The target is a leucine-rich repeat protein from Gilliamella.

Target sequence: MEKFIILLKKKGINYFIKNNKIIIDGNVDLYHTNIKALPNNLSISGHLNLAHSHIEELPQNLVIGGNLNLSYTHIQTLPDNLSVGGDLYLAYSDIKTLPNTFFVEEI

Starting nanobody (binder) sequence, with both chains numbered sequentially: DVQLQASGGGSVQAGGSLRLSCVASQNIFEDFLSGWYRQVPGSQRERVALILFSYKSYAGSVEGRFTISRDNAKNSIYLQMNNLKPEDSAVYYCRATDGNNYWGQGTQVTVSS

All structures and effects on binding described here are computed, not measured.

## Step 1: Y55N

Binder Y55, in CDR2, lies against target S45, G46, G65 and G66 and hydrogen-bonds to H47. Judged against the running best, here the starting design, the predicted effect of Y55N on binding is a reduction. The variant cannot be placed reliably. Glycines leave backbone exposed for a flat ring to cover, and asparagine is probably too small to do so.

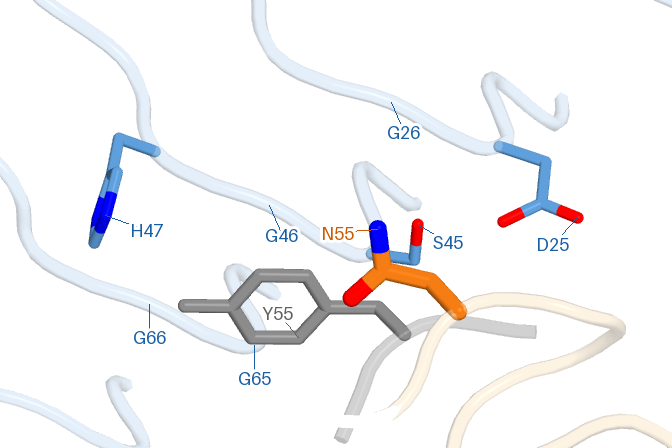
Y55N near target S45, G46, H47, G65 and G66, with the old side chain gray, the new one orange and target residues blue. Dashes in these pictures mark polar contacts in a single prediction; the description keeps to bonds found in a majority of the models.

## Step 2: Y55I

Y55I puts a branched hydrocarbon in place of the same ring over the target's glycines. The predicted call is a large loss of binding. No dependable binding geometry emerges. Hydrophobicity alone seems insufficient, since isoleucine has neither a flat face nor a hydroxyl for target H47.

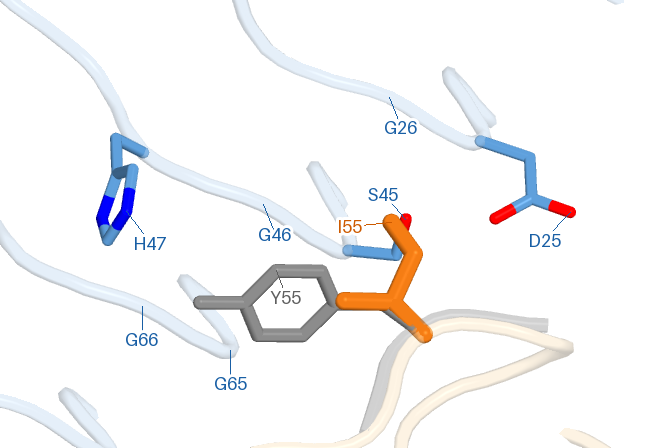
Y55I, laid onto the earlier design's pose, near target S45, G46, H47, G65 and G66.

## Step 3: L33R

Binder L33, in CDR1, grazes target V63, I64, G65, S83, V84 and G85. The modeled complex suggests that L33R, versus the running best, greatly loosens binding. Its position on the target becomes uncertain. A long, charged side chain is probably hard to accommodate against this uncharged patch.

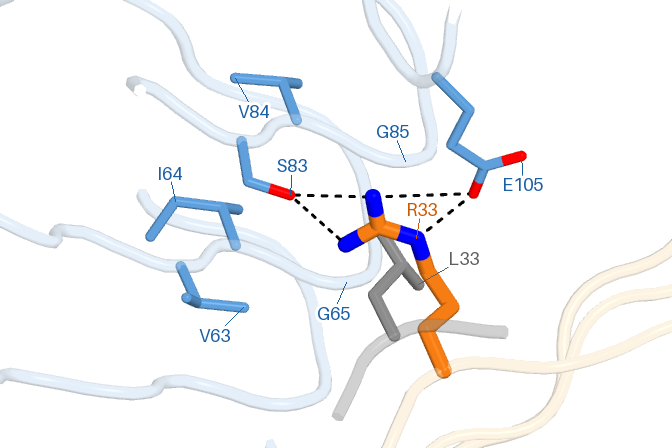
L33R near target V63, I64, G65, S83, V84, G85 and E105.

## Step 4: S54D

Binder S54, in CDR2, hydrogen-bonds to target D25 through both backbone and side chain. With S54D introduced, predicted affinity falls sharply. The docking is unresolved, but the chemistry suggests a reason: a hydroxyl donor becomes a carboxylate, which would repel D25.

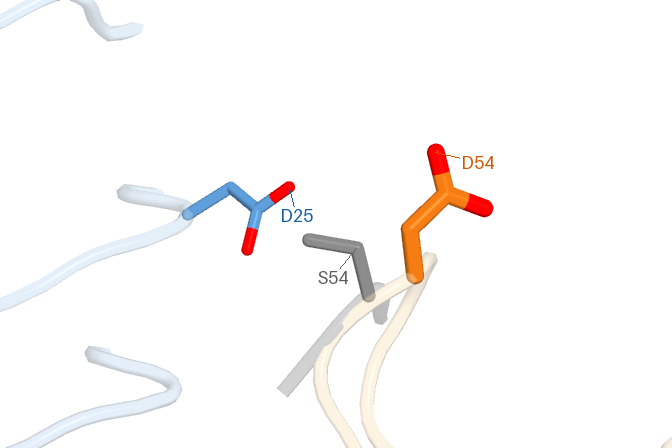
S54D beside target D25.

## Step 5: F53N

Binder F53, in CDR2, rests on target I23, D25, S43 and S45. For this binder, F53N is predicted to hinder binding. The variant finds no trustworthy placement. A small polar amide likely cannot replace the ring's nonpolar contact, particularly with I23.

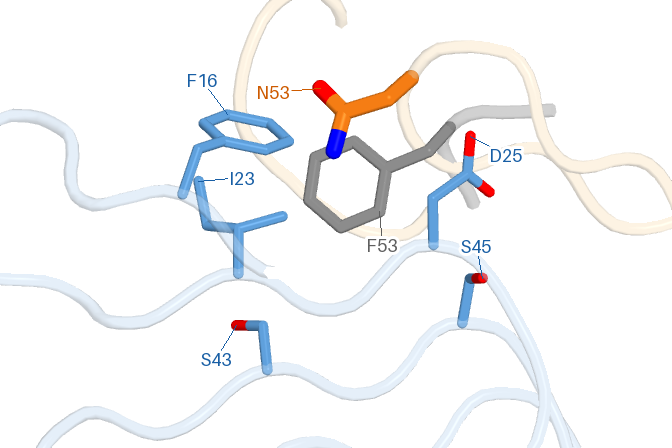
F53N near target F16, I23, D25, S43 and S45.

## Step 6: Y55S

Binder Y55 spans the target's glycine patch and reaches H47. If the binder takes on Y55S, its engagement is expected to be severely impaired. The arrangement of the complex is left in doubt. Serine keeps a hydroxyl, but presumably lacks the ring's reach and covering surface.

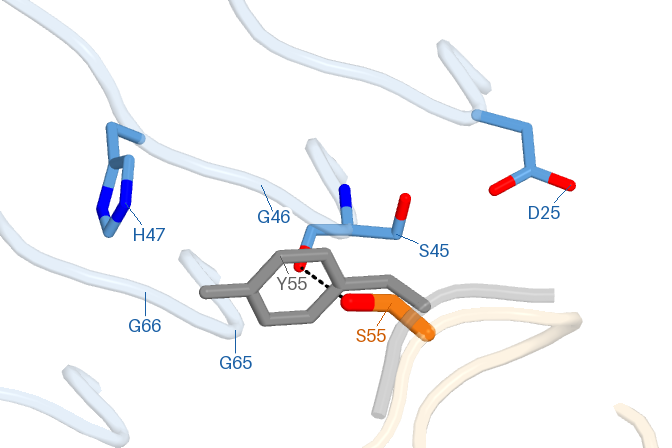
Y55S near target D25, S45, G46, H47, G65 and G66.

## Step 7: L52S

Binder L52, in CDR2, leans on target S45. The predicted effect of L52S on binding, judged against the running best, is a reduction. No well-defined complex results. Shrinking leucine to serine probably removes useful nonpolar bulk.

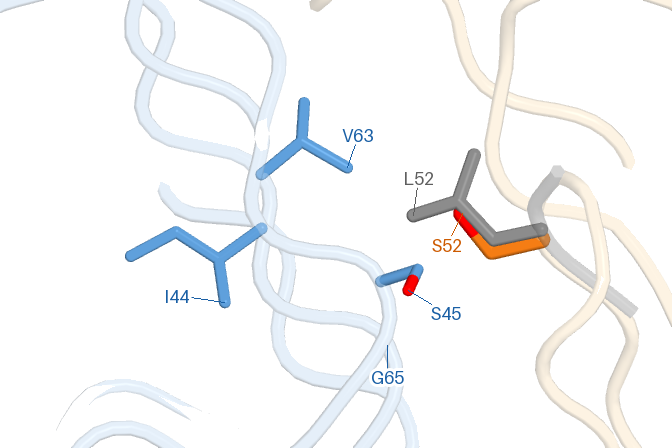
L52S near target I44, S45, V63 and G65.

## Step 8: G99S

Binder G99, in CDR3, only brushes target N81. The computed binding call for G99S is essentially no change, so it is not kept.

Serine lightly touches target N61 and N81. Binder D31 switches its salt bridge from target K18 to K21, and binder L33 settles on V63, while binder F32 and F53 leave target K21 and S43, respectively. These shifts may cancel out.

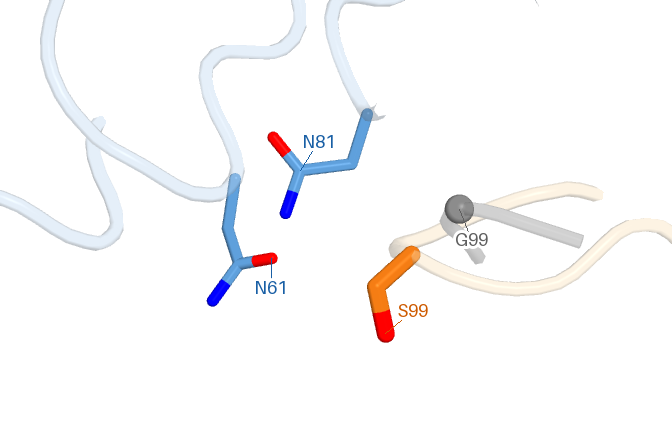
G99S near target N61 and N81.

## Step 9: Y55V

Y55V replaces the binder's ring over target S45, G46, G65 and G66 with a short, branched side chain. The modeling suggests that this loosens binding greatly. Again the placement is unreliable. Asparagine, isoleucine, serine and valine all fall short, which points to a need for tyrosine's broad ring, perhaps with its hydroxyl.

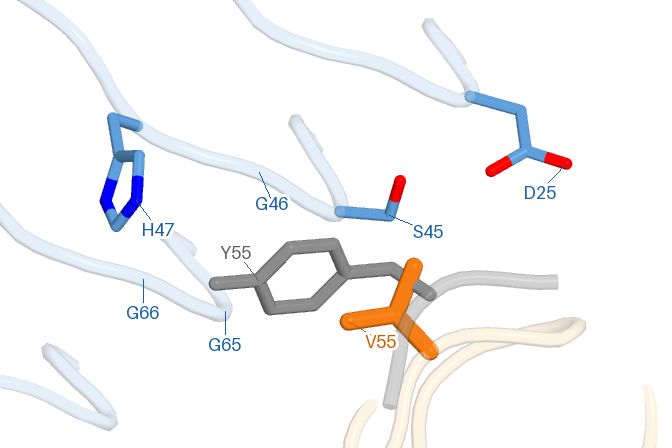
Y55V near target D25, S45, G46, H47, G65 and G66.

## Step 10: G99T

Binder G99 still makes only glancing contact with target N81. With G99T introduced, predicted affinity holds about steady, and the running best stands.

Threonine rests against target N61. The shifts elsewhere seen with G99S recur, and binder L33 also meets target G65. The position seems peripheral, tolerating small side chains without rewarding them.

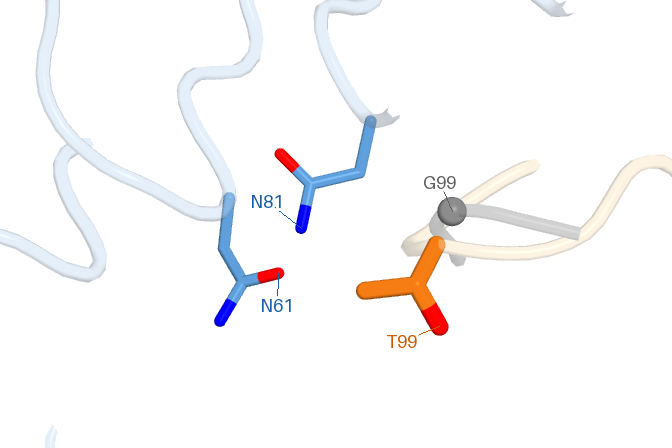
G99T near target N61 and N81.

## Step 11: L50I

Binder L50, in CDR2, sits against target G85. For this binder, L50I is predicted to be about neutral and is not carried forward. Isoleucine contacts target G65 as well as G85. The two isomers probably supply similar nonpolar cover, so an added contact need not mean a predicted gain.

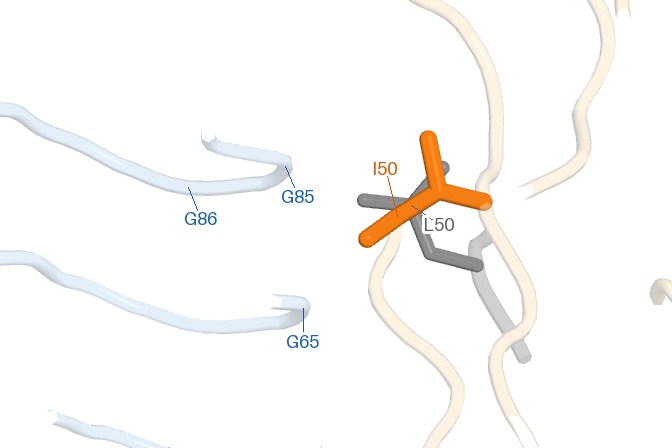
L50I near target G65, G85 and G86.

## Step 12: L52F

Binder L52 makes its contact with target S45. If the binder takes on L52F, its engagement is expected to be enhanced, and this variant becomes the running best.

The ring spreads across target S43, I44, S45 and V63. Binder L33 now presses on target V63 and G65, and binder T97 hydrogen-bonds to S83, although the F32 contact with target K21 and the F53 contact with S43 disappear. Together with L52S, this suggests that the site rewards nonpolar bulk.

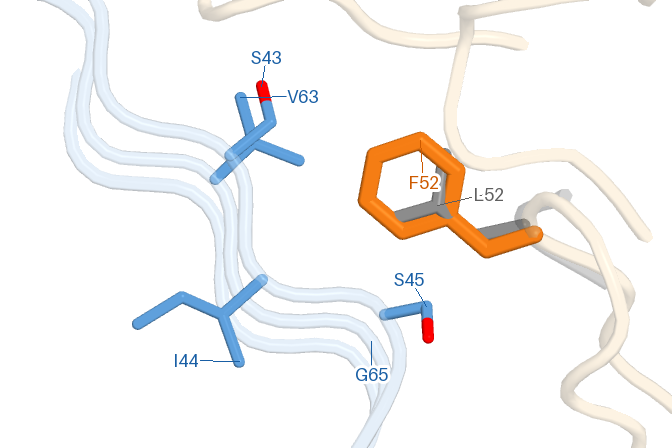
L52F near target S43, I44, S45, V63 and G65.

## Step 13: T97S

Binder T97, in CDR3, hydrogen-bonds to target S83. Judged against the running best, which carries L52F, the predicted effect of T97S is an improvement, and it is kept.

Serine preserves the bond, and binder R95 gains its own hydrogen bond to S83. Removing threonine's methyl group may let the loop sit more comfortably.

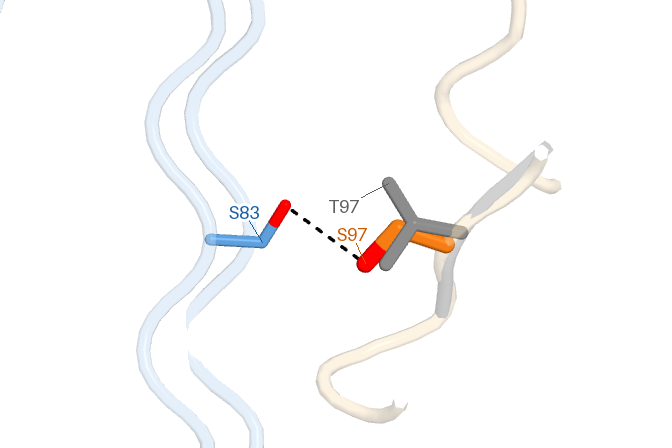
T97S beside target S83.

## Step 14: F53N

In the running best, binder F53 covers target F16, I23, D25 and S45. The predicted binding call for F53N in this background is a large loss.

Asparagine only skims target I23 and D25, and binder D31 loses a salt bridge to target K21. As in step 5, the likely cause is the missing ring, which here lies on hydrophobic F16 as well as I23.

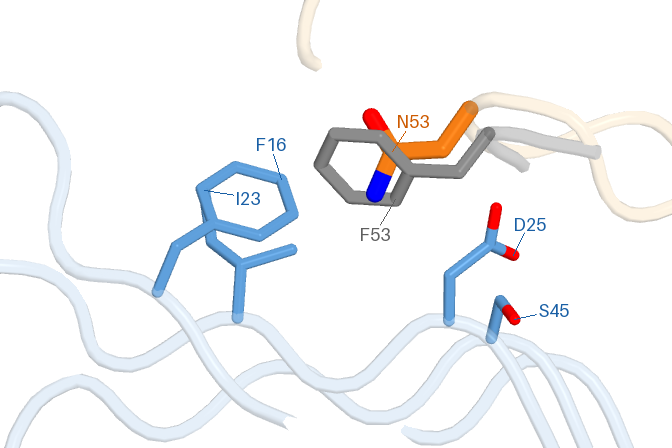
F53N near target F16, I23, D25 and S45.

## Step 15: R95V

Binder R95, in CDR3, began against target F103 and now hydrogen-bonds to S83. The modeled complex suggests that R95V tightens binding, so it joins L52F and T97S in the running best.

Valine has no persistent target contact, and the salt bridge from binder D31 to target K21 is lost. The contacts do not explain the gain. Removing a bulky, charged side chain may help the loop fit.

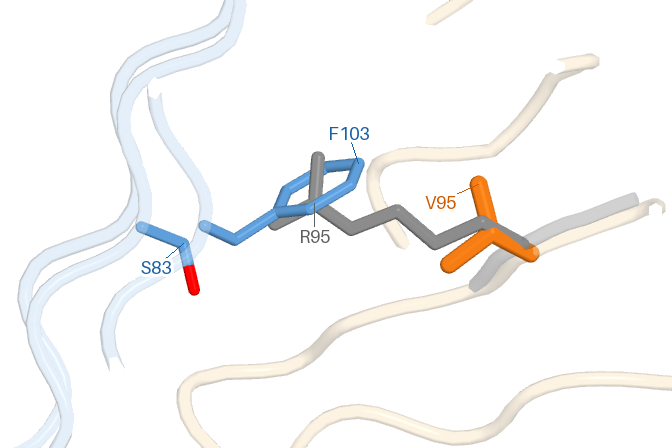
R95V near target S83 and F103.

## Step 16: L33F

Binder L33 now lies on target V63 and G65. With L33F introduced, predicted affinity drops steeply, and the running best is unchanged.

The ring keeps those contacts and adds target V84 and G85, but binder D31 loses a hydrogen bond to target N19. Arginine and phenylalanine both fare poorly here, suggesting that larger side chains crowd the site and displace CDR1.

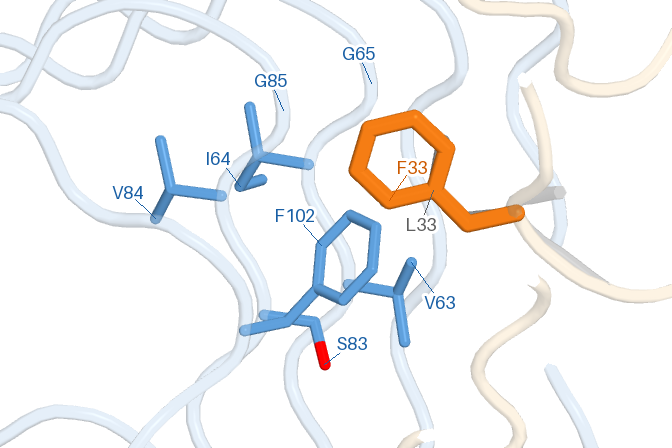
L33F near target V63, G65, V84, G85 and F102.

## The best design

The best design carries L52F, T97S and R95V. It is predicted to bind far better than the start, with moderate confidence in the modeled interface.

Final sequence: DVQLQASGGGSVQAGGSLRLSCVASQNIFEDFLSGWYRQVPGSQRERVALIFFSYKSYAGSVEGRFTISRDNAKNSIYLQMNNLKPEDSAVYYCVASDGNNYWGQGTQVTVSS

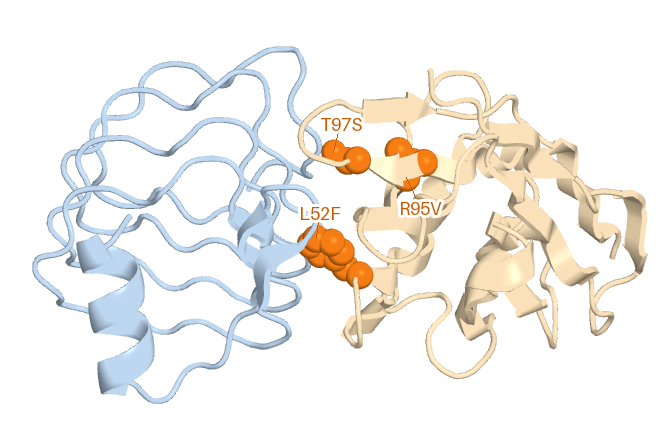
The final complex, with the target pale blue, the binder pale orange and side chains that differ from the start as orange spheres.

## What this target wants

The predictions favor an aromatic CDR2. Binder F52 covers target S43 to S45, V63 and G65; F53 covers the patch around F16 and I23; and Y55 lies over G46, G65 and G66. Among these rings, binder S54 provides a small, neutral hydrogen-bond donor for target D25.

Beside them, the predictions favor medium-sized aliphatic residues: leucine at binder position 33, against target V63 and G65, and leucine or isoleucine at 50, against G85. In CDR3 they favor serine at 97 to bond with target S83, and valine over arginine at 95. Position 99 accepts glycine, serine or threonine.

Further polar contacts, untested by mutation, link binder E30 to target K18, binder D31 to N19, and framework R47 to the backbone of target G85.

The predictions argue against smaller, nonaromatic replacements at binder positions 52, 53 and 55, a negative charge facing target D25, and anything bulkier than leucine at binder position 33.